The target was small ribosomal subunit protein uS19 from Sulfurihydrogenibium sp.

Target sequence: MGYKGKWNERNKNPYVNEKILKKIIKMNETGERKIIKVWDRSCTITQEMVGHTIAVYNGQKFIPVYIQPEMVGHKLGEFSLTRTFRGHPDKSAKVVKKK

Starting minibinder: SELEERIKWYRIFIEQAMVYLNMLIEQGDFREFEREYEITVRKARRYLRDERIYRQLERIYEEYERRKHQ

Predicted starting complex, target first:
């Protein structure tokens, strides 16, 4: 059961990998923009990540994802595709909007 | 509008495709580059009216040619 007013409710508390977030925050503090490799496709993109390039594993290789402001709230894996978006972009960008 | 939102996401995915294309050049994966470049250009022309994107795609192709023929 979810409850309102907190981000840790069942469908309103997006998962964020703390190791990734800490690394991003450290790079923001130092001004470094090193590309980091991550396996965690289910990690939610946060505002702190904007402007970084994150190499996200797609099951075979790491795909570089440049984080844009519009991606915040989406999952890293949504942008780490095994092929260029050959299907309809709506399907690739259609994240079920979870309230 | 919904059309504007669709165009925004098309642009975002084209920009990500360009990041991937540059990676393929750096890795020397020219076979994959050639395939993905054609698809990316076709979609950019069909769905976008963005000269900045076209110029970026041209620069990517020039770099690919330079690297392929080294």
């Amino acid at each position: 059961m979810g409850y309102k007013g907190k981000w840790n409710e069942r469908n309103k508390n997006p998962y964020v990998n703390e190791k990734i977030l800490k690394k991003i925050i450290k790079m923001n503090e130092t001004g470094e923009r090193k590309i980091i490799k991550v396996w965690d496709r289910s990690c939610t993109i946060t505002q702190e990540m904007v402007g970084h390039t994150i190499a996200v594993y797609n099951g075979q290789k790491f795909i570089p994802v440049y984080i844009q402001p519009e991606m915040v709230g989406h999952k890293l894996g949504e942008f780490s595709l095994t092929r260029t978006f050959r299907g309809h972009p709506d399907k690739s960008a259609k994240v079920v909007k979870k309230k | 509008s919904e059309l504007e939102e669709r165009i925004k996401w098309y642009r975002i995915f084209i920009e990500q495709a360009m990041v991937y294309l540059n990676m393929l050049i750096e890795q020397g994966d020219f076979r994959e580059f050639e395939r993905e470049y054609e698809i990316t250009v076709r979609k950019a022309r069909r769905y976008l009216r963005d000269e900045r994107i076209y110029r970026q795609l041209e620069r990517i192709y020039e770099e690919y040619e330079r690297r392929k023929h080294q």

Every structure and every change in binding described here was predicted by computer, and none was measured.

The first round changed the binder's lysine 8 to arginine, tryptophan 9 to alanine and tyrosine 10 to leucine, all in its first helix. Lys8 had rested against the target's Glu70, and Trp9 against Glu70, His74 and Phe79, while Tyr10 had no steady contact. Predicted binding was much weaker. The variant could not be placed on the target with confidence, and the starting design remained the parent sequence. Alanine cannot cover the surface that a tryptophan ring does, which made position 9 the natural suspect, although all three swaps came together.

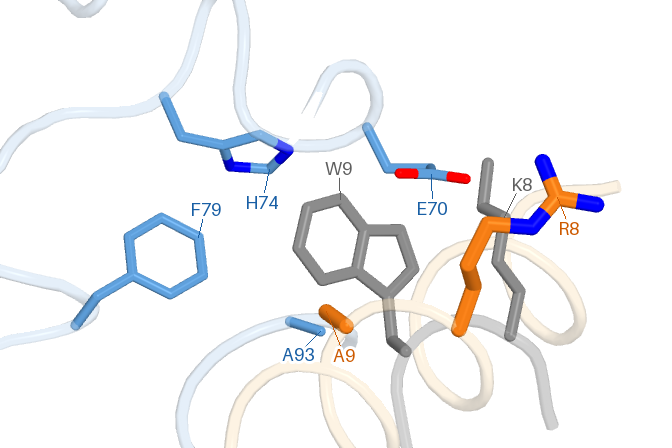
Tryptophan 9 to alanine and lysine 8 to arginine are shown near the target's Glu70, His74 and Phe79, with old side chains in gray, new ones in orange and target residues in blue. Here and below, any dashes link polar atoms that lie close in one sampled model; the description keeps to bonds found in a majority of the models.

Round two changed methionine 23 to tryptophan, farther along the same helix, where the methionine had lain against the target's Pro64. This made a better predicted binder, which became the parent sequence. Trp23 kept Pro64 and also reached Phe62. Elsewhere, the binder's Phe13 picked up the target's Leu81, and its Ile12 let go of Gln68. A broad, flat ring suits proline and aromatic neighbors, so the gain probably came from covering this nonpolar patch more fully.

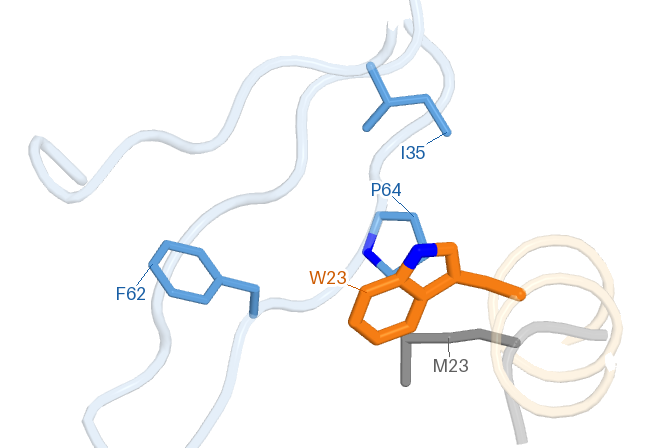
Methionine 23 to tryptophan is shown beside the target's Ile35, Phe62 and Pro64.

Round three moved to the binder's second helix, changing arginine 35 to isoleucine, isoleucine 39 to valine and lysine 43 to arginine. Arg35 had no regular partner. Ile39 and Lys43 had both touched the target's Phe85, and Lys43 had hydrogen-bonded to the backbone of Thr84. Predicted binding was about the same, so the parent sequence stayed. The binder shifted, none of the new side chains held a steady contact, and its Glu38 met the target's Ala93. The lost contacts were apparently either modest in value or offset by the new position.

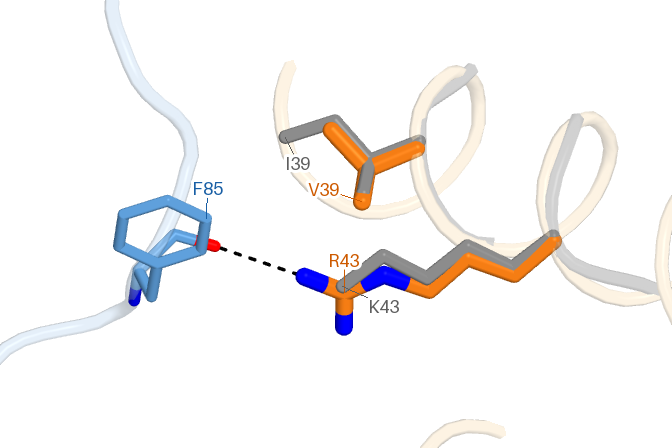
Lysine 43 to arginine and isoleucine 39 to valine are shown near the target's Phe85, with the old binder laid onto the new pose.

In round four the swaps were lysine 8 to tyrosine, tryptophan 9 to histidine and isoleucine 12 to histidine. In the parent sequence, Lys8 and Ile12 leaned on the target's Glu70, and Trp9 on His74 and Phe79. The modelled interaction got far weaker, with no reliable pose, and the swaps were dropped. Histidine is smaller than tryptophan and more polar than either it or isoleucine, so this end of the helix may have lost too much nonpolar surface.

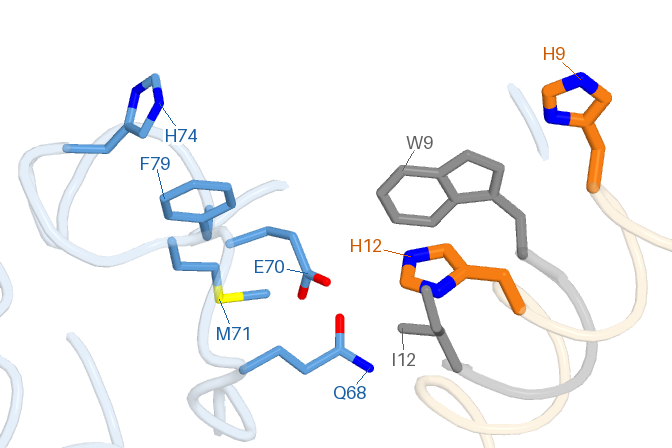
Tryptophan 9 to histidine and isoleucine 12 to histidine are shown with the target's Gln68, Glu70, His74 and Phe79.

Round five changed isoleucine 12 to methionine, glutamine 16 to lysine and alanine 17 to arginine. Ile12 had touched the target's Glu70, and Ala17 nothing consistently. Gln16 had hydrogen-bonded to the backbone of the target's Tyr66 while lying against that residue and Met71. The result was a much poorer predicted binder and was set aside. No trustworthy complex emerged. A glutamine amide can both donate and accept hydrogen bonds, whereas lysine only donates and brings a charge that is costly to bury, so that swap may have been responsible.

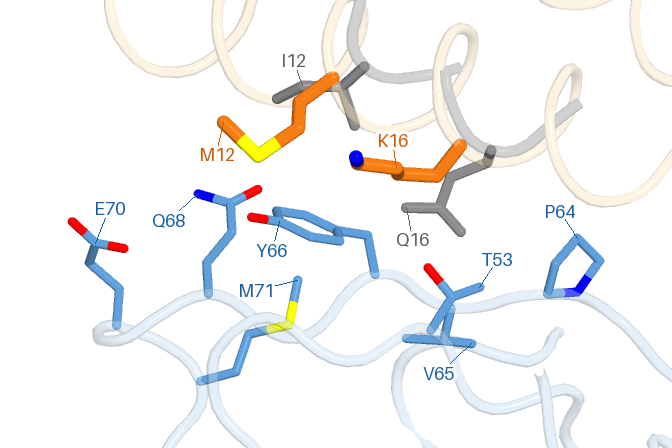
Glutamine 16 to lysine and isoleucine 12 to methionine are shown near the target's Tyr66, Glu70 and Met71.

Round six combined tryptophan 9 to isoleucine, phenylalanine 13 to isoleucine and glutamate 32 to arginine. Trp9 had covered the target's His74 and Phe79, Phe13 had met Phe79 and Leu81, and Glu32, in the second helix, had formed a salt bridge with Lys61. These swaps were predicted to diminish binding sharply and were not kept. The binder's position became uncertain. Isoleucine may have been too small to stand in for the rings, or the reversed charge may have repelled the target's lysine.

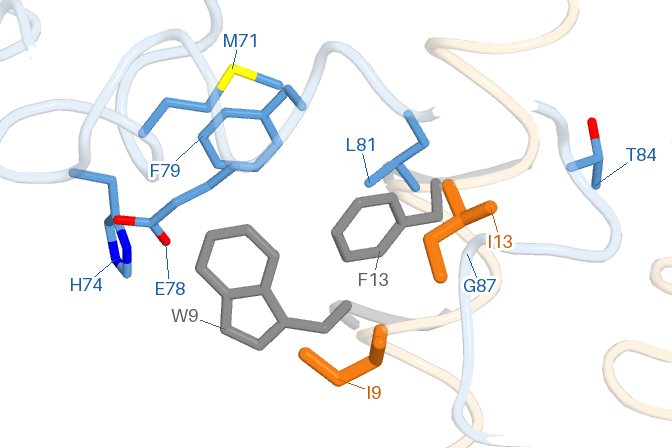
Tryptophan 9 to isoleucine and phenylalanine 13 to isoleucine are shown near the target's His74, Phe79 and Leu81, with the variant laid onto the earlier pose.

Round seven changed aspartate 29 to glutamate, in the binder's loop, where the aspartate had no lasting contact with the target. The modelled interaction was essentially unchanged, and the parent sequence was retained. Glu29 found no partner either. As the pose shifted, the binder's Ile12 regained the target's Gln68 and its Tyr20 lost Pro64. Keeping the same charge at a position off the interface presumably changed little that mattered.

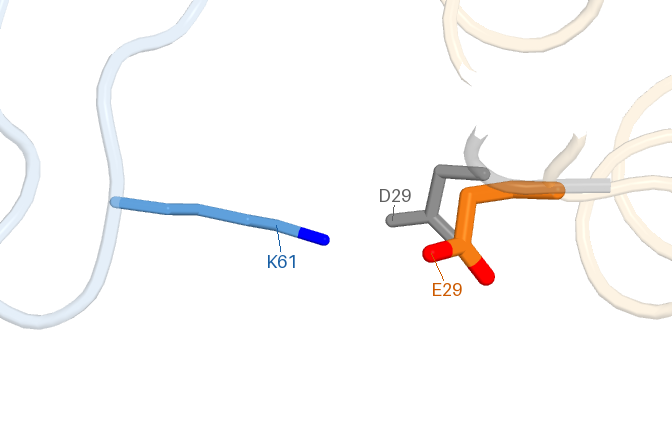
Aspartate 29 to glutamate is shown with the target's Lys61.

Round eight brought phenylalanine 13 to glycine, tyrosine 20 to arginine and arginine 35 to isoleucine. Phe13 had sat against the target's Phe79 and Leu81, Tyr20 against Ile63 and Pro64, and Arg35 against nothing steadily. Predicted binding was stronger, and all three swaps entered the parent sequence.

Gly13 made no steady contact, but Arg20 kept both of the tyrosine's partners, as its long carbon chain allows, and the binder's Ile35 now lay against the target's Arg86. With the binder repositioned, its Ile12 touched the target's Gln68 and its Gln16 gained a hydrogen bond there. The new seating may have outweighed the missing ring. No single swap could be credited, and isoleucine 35 had already appeared in round three without a net predicted gain.

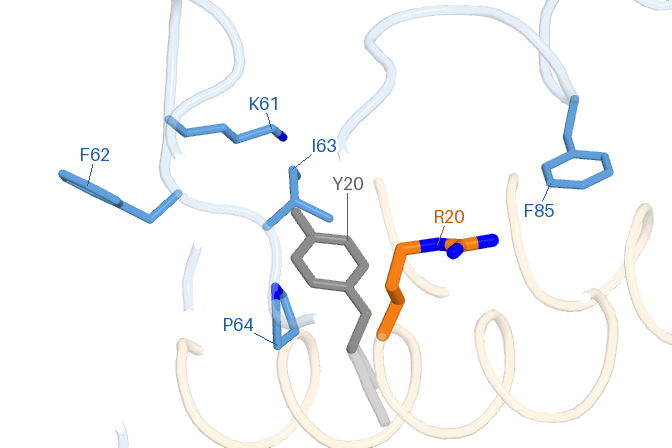
Tyrosine 20 to arginine is shown beside the target's Lys61, Ile63 and Pro64.

Round nine changed glutamine 27 to glutamate in the first helix, along with isoleucine 39 to valine and lysine 43 to arginine. Only Ile39 had steady partners, the target's Phe85 and Arg86. This was neither a better nor a poorer predicted binder, and it was not adopted. The pose moved, and none of the new residues held on to the target. As in round three, the contacts at position 39 seemed dispensable.

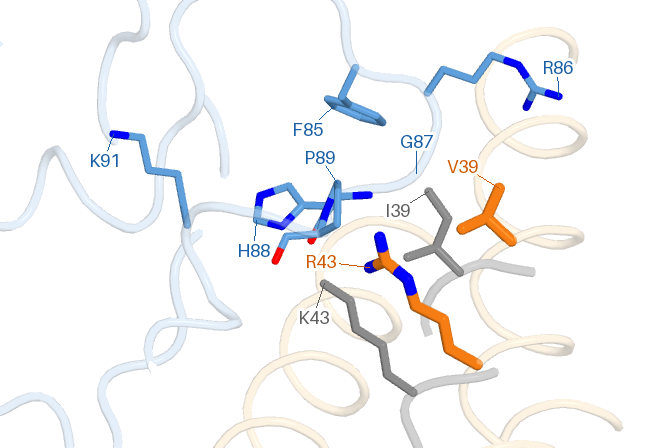
Isoleucine 39 to valine and lysine 43 to arginine are shown near the target's Phe85 and Arg86.

In round ten the swaps were arginine 20 to alanine, glutamate 32 to glutamine and arginine 42 to glutamine. Arg20 had lain along the target's Ile63 and Pro64, Glu32 by now paired with Arg86, and Arg42 only grazed His88 and Asp90. The modelled interaction got much weaker, so the parent sequence stood. No dependable pose was found. Alanine probably could not reach the surface that tyrosine and arginine had both covered, and neutralizing Glu32 may also have cost something.

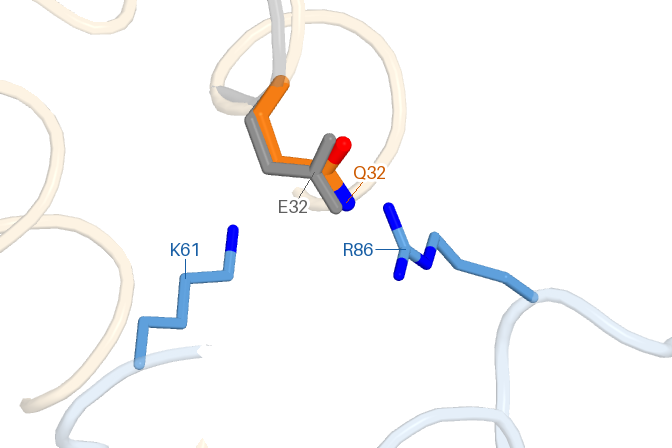
Glutamate 32 to glutamine is shown near the target's Lys61 and Arg86, with the variant laid onto the earlier pose.

Round eleven changed glutamate 15 to glycine, glutamine 16 to tryptophan and lysine 43 to valine. Glu15 and Gln16 had both hydrogen-bonded to the target's Gln68, and Gln16 also held the Tyr66 backbone and touched Met71. Lys43 had no steady partner. Predicted binding was far weaker, and the variant was discarded. It had no credible placement. Neither glycine nor a bulky tryptophan was likely to reproduce those hydrogen bonds, and glycine may also have loosened the helix.

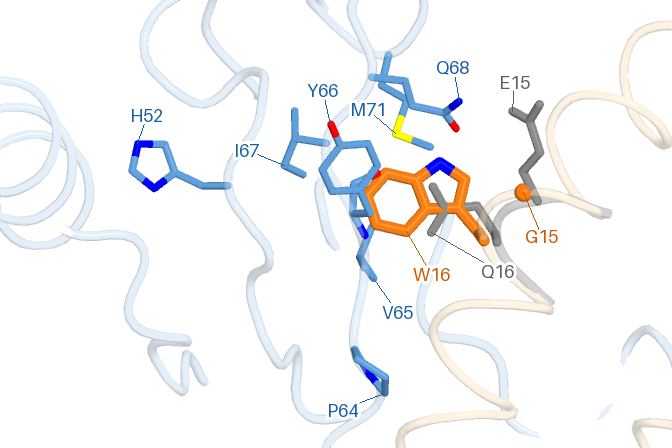
Glutamine 16 to tryptophan and glutamate 15 to glycine are shown near the target's Tyr66, Gln68 and Met71, with the variant laid onto the earlier pose.

Round twelve joined valine 19 to alanine with glutamate 38 to lysine and arginine 42 to isoleucine. Val19 had sat against the target's Pro64, while Glu38 only brushed Lys91, and Arg42 brushed His88 and Asp90. The set was predicted to diminish binding greatly and was left behind. The complex could not be modelled with confidence. Trimming the valine may have opened a gap beside the proline, though altered charges on the second helix could have contributed.

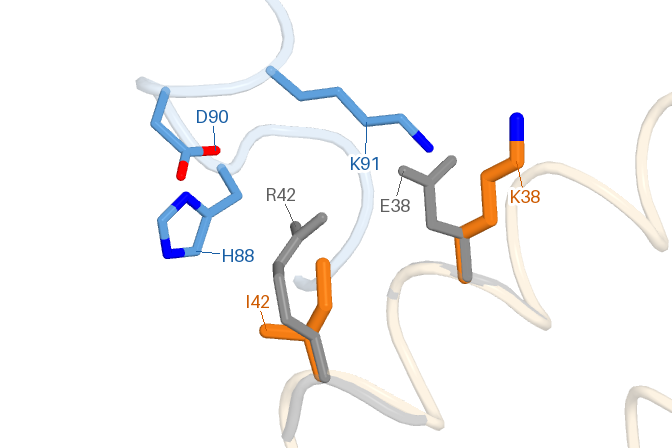
Arginine 42 to isoleucine and glutamate 38 to lysine are shown near the target's His88, Asp90 and Lys91, with the variant laid onto the earlier pose.

Round thirteen changed glutamine 16 to isoleucine, valine 19 to glutamate and lysine 43 to alanine. Gln16 had bonded to the target's Tyr66 backbone and Gln68, Val19 had touched Pro64, and Lys43 was free. This was a far poorer predicted binder, and the parent sequence carried on. No convincing pose appeared. The swaps removed a hydrogen-bonding group from a polar site and put a charge against a nonpolar ring, and either could explain the result.

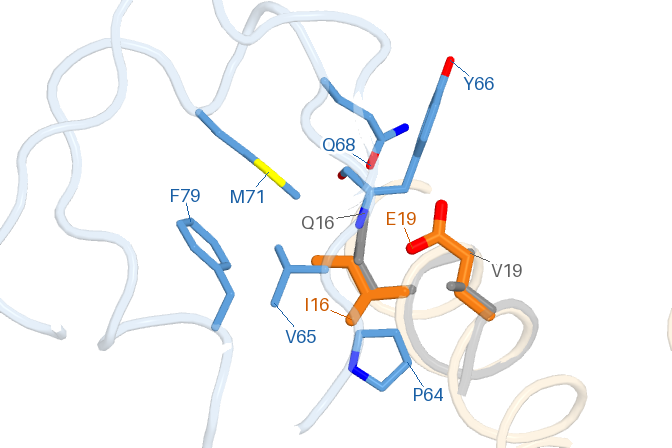
Glutamine 16 to isoleucine and valine 19 to glutamate are shown near the target's Pro64, Tyr66 and Gln68, with the variant laid onto the earlier pose.

Round fourteen changed only tryptophan 23 to glutamine. The ring had been resting on the target's Ile35 and Pro64. The modelled interaction got far weaker, and the tryptophan stayed. With glutamine there, the binder had no well-defined position on the target. Since methionine had been workable and tryptophan better, this site appeared to need nonpolar surface, which an amide supplies poorly.

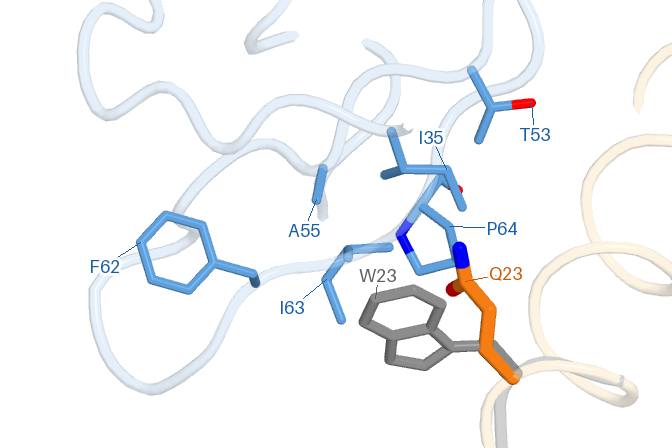
Tryptophan 23 to glutamine is shown near the target's Ile35, Ala55, Phe62 and Pro64, with the variant laid onto the earlier pose.

Round fifteen changed tyrosine 10 to arginine, glutamine 27 to glutamate and lysine 43 to arginine. None of the old residues had a steady hold on the target. The combination was predicted to boost binding and became the parent sequence. The new side chains made no steady contacts either, but the pose shifted and the binder's Trp23 reached the target's Ala55. The swaps at 27 and 43 had given no predicted gain alongside valine 39 in round nine, which hinted at a role for Arg10 without isolating it. Direct contacts did not explain the result.

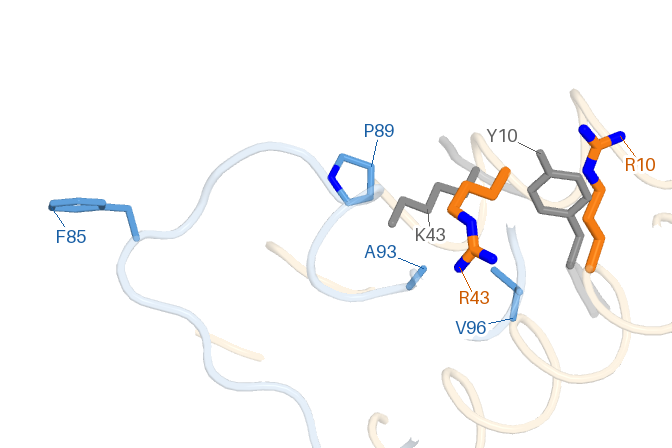
Lysine 43 to arginine and tyrosine 10 to arginine are shown with the target's Phe85, Pro89, Ala93 and Val96.

Round sixteen changed isoleucine 39 to aspartate, where the isoleucine had only skimmed the target's Gly87. Predicted binding held about level, and the swap was not kept. Asp39 had no steady partner, and as the binder shifted, its Glu32 and Ile35 both lost the target's Arg86. This suggested that the salt bridge was not essential, and that its loss alone was unlikely to account for rounds six and ten.

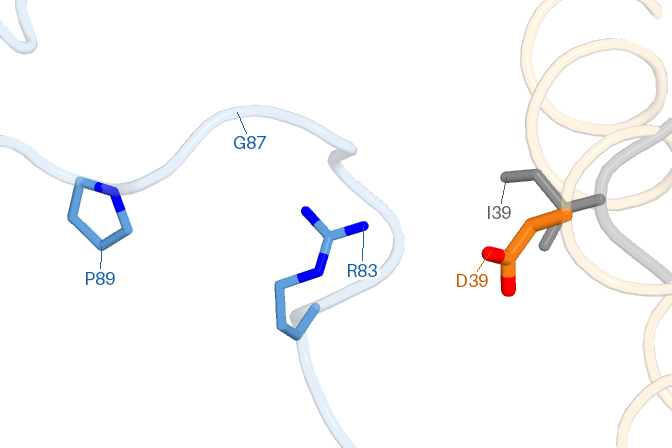
Isoleucine 39 to aspartate is shown near the target's Arg83, Gly87 and Pro89.

The best design was therefore the one from round fifteen, which also carried the swaps of rounds two and eight. It was a far better predicted binder than the start, with a confidently modelled interface.

Final sequence: SELEERIKWRRIGIEQAMVRLNWLIEEGDFREFEIEYEITVRRARRYLRDERIYRQLERIYEEYERRKHQ

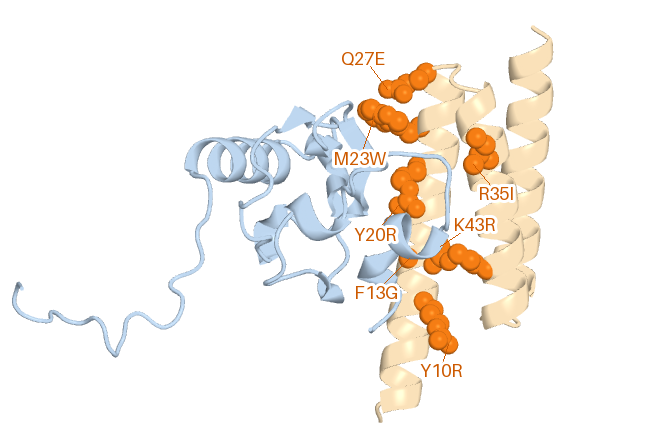
The final complex is shown with the target in pale blue, the binder in pale orange and the side chains that differ from the start as orange spheres.

The predictions favored an interface carried by the binder's first helix. The clearest preference, backed by single swaps, was for a large nonpolar ring at position 23. In the final model, that tryptophan covered the target's Ile35, Ala55 and Pro64 and hydrogen-bonded to the Phe62 backbone. Beside it, the predictions favored a compact nonpolar valine at 19 against Pro64 and a long side chain at 20 across Ile63 and Pro64.

In the middle of the helix, they favored glutamine at 16, bonding to the target's Tyr66 backbone and Gln68, with the binder's Glu15 also holding Gln68. Toward its start, they favored tryptophan at 9 over the target's Glu70, Met71, His74 and Phe79, with the binder's Lys8 and Ile12 against Glu70. These preferences were less certain, because they rested on combined swaps.

The second helix's contacts around the target's Phe85 and Arg86 came and went with little predicted effect, and the binder's positions 29 and 39 tolerated change. What the predictions argued for avoiding was a smaller residue at 9, any of the tested replacements for glutamine at 16, alanine at 19 or 20, a charge at 19, and a polar amide in place of the ring at 23.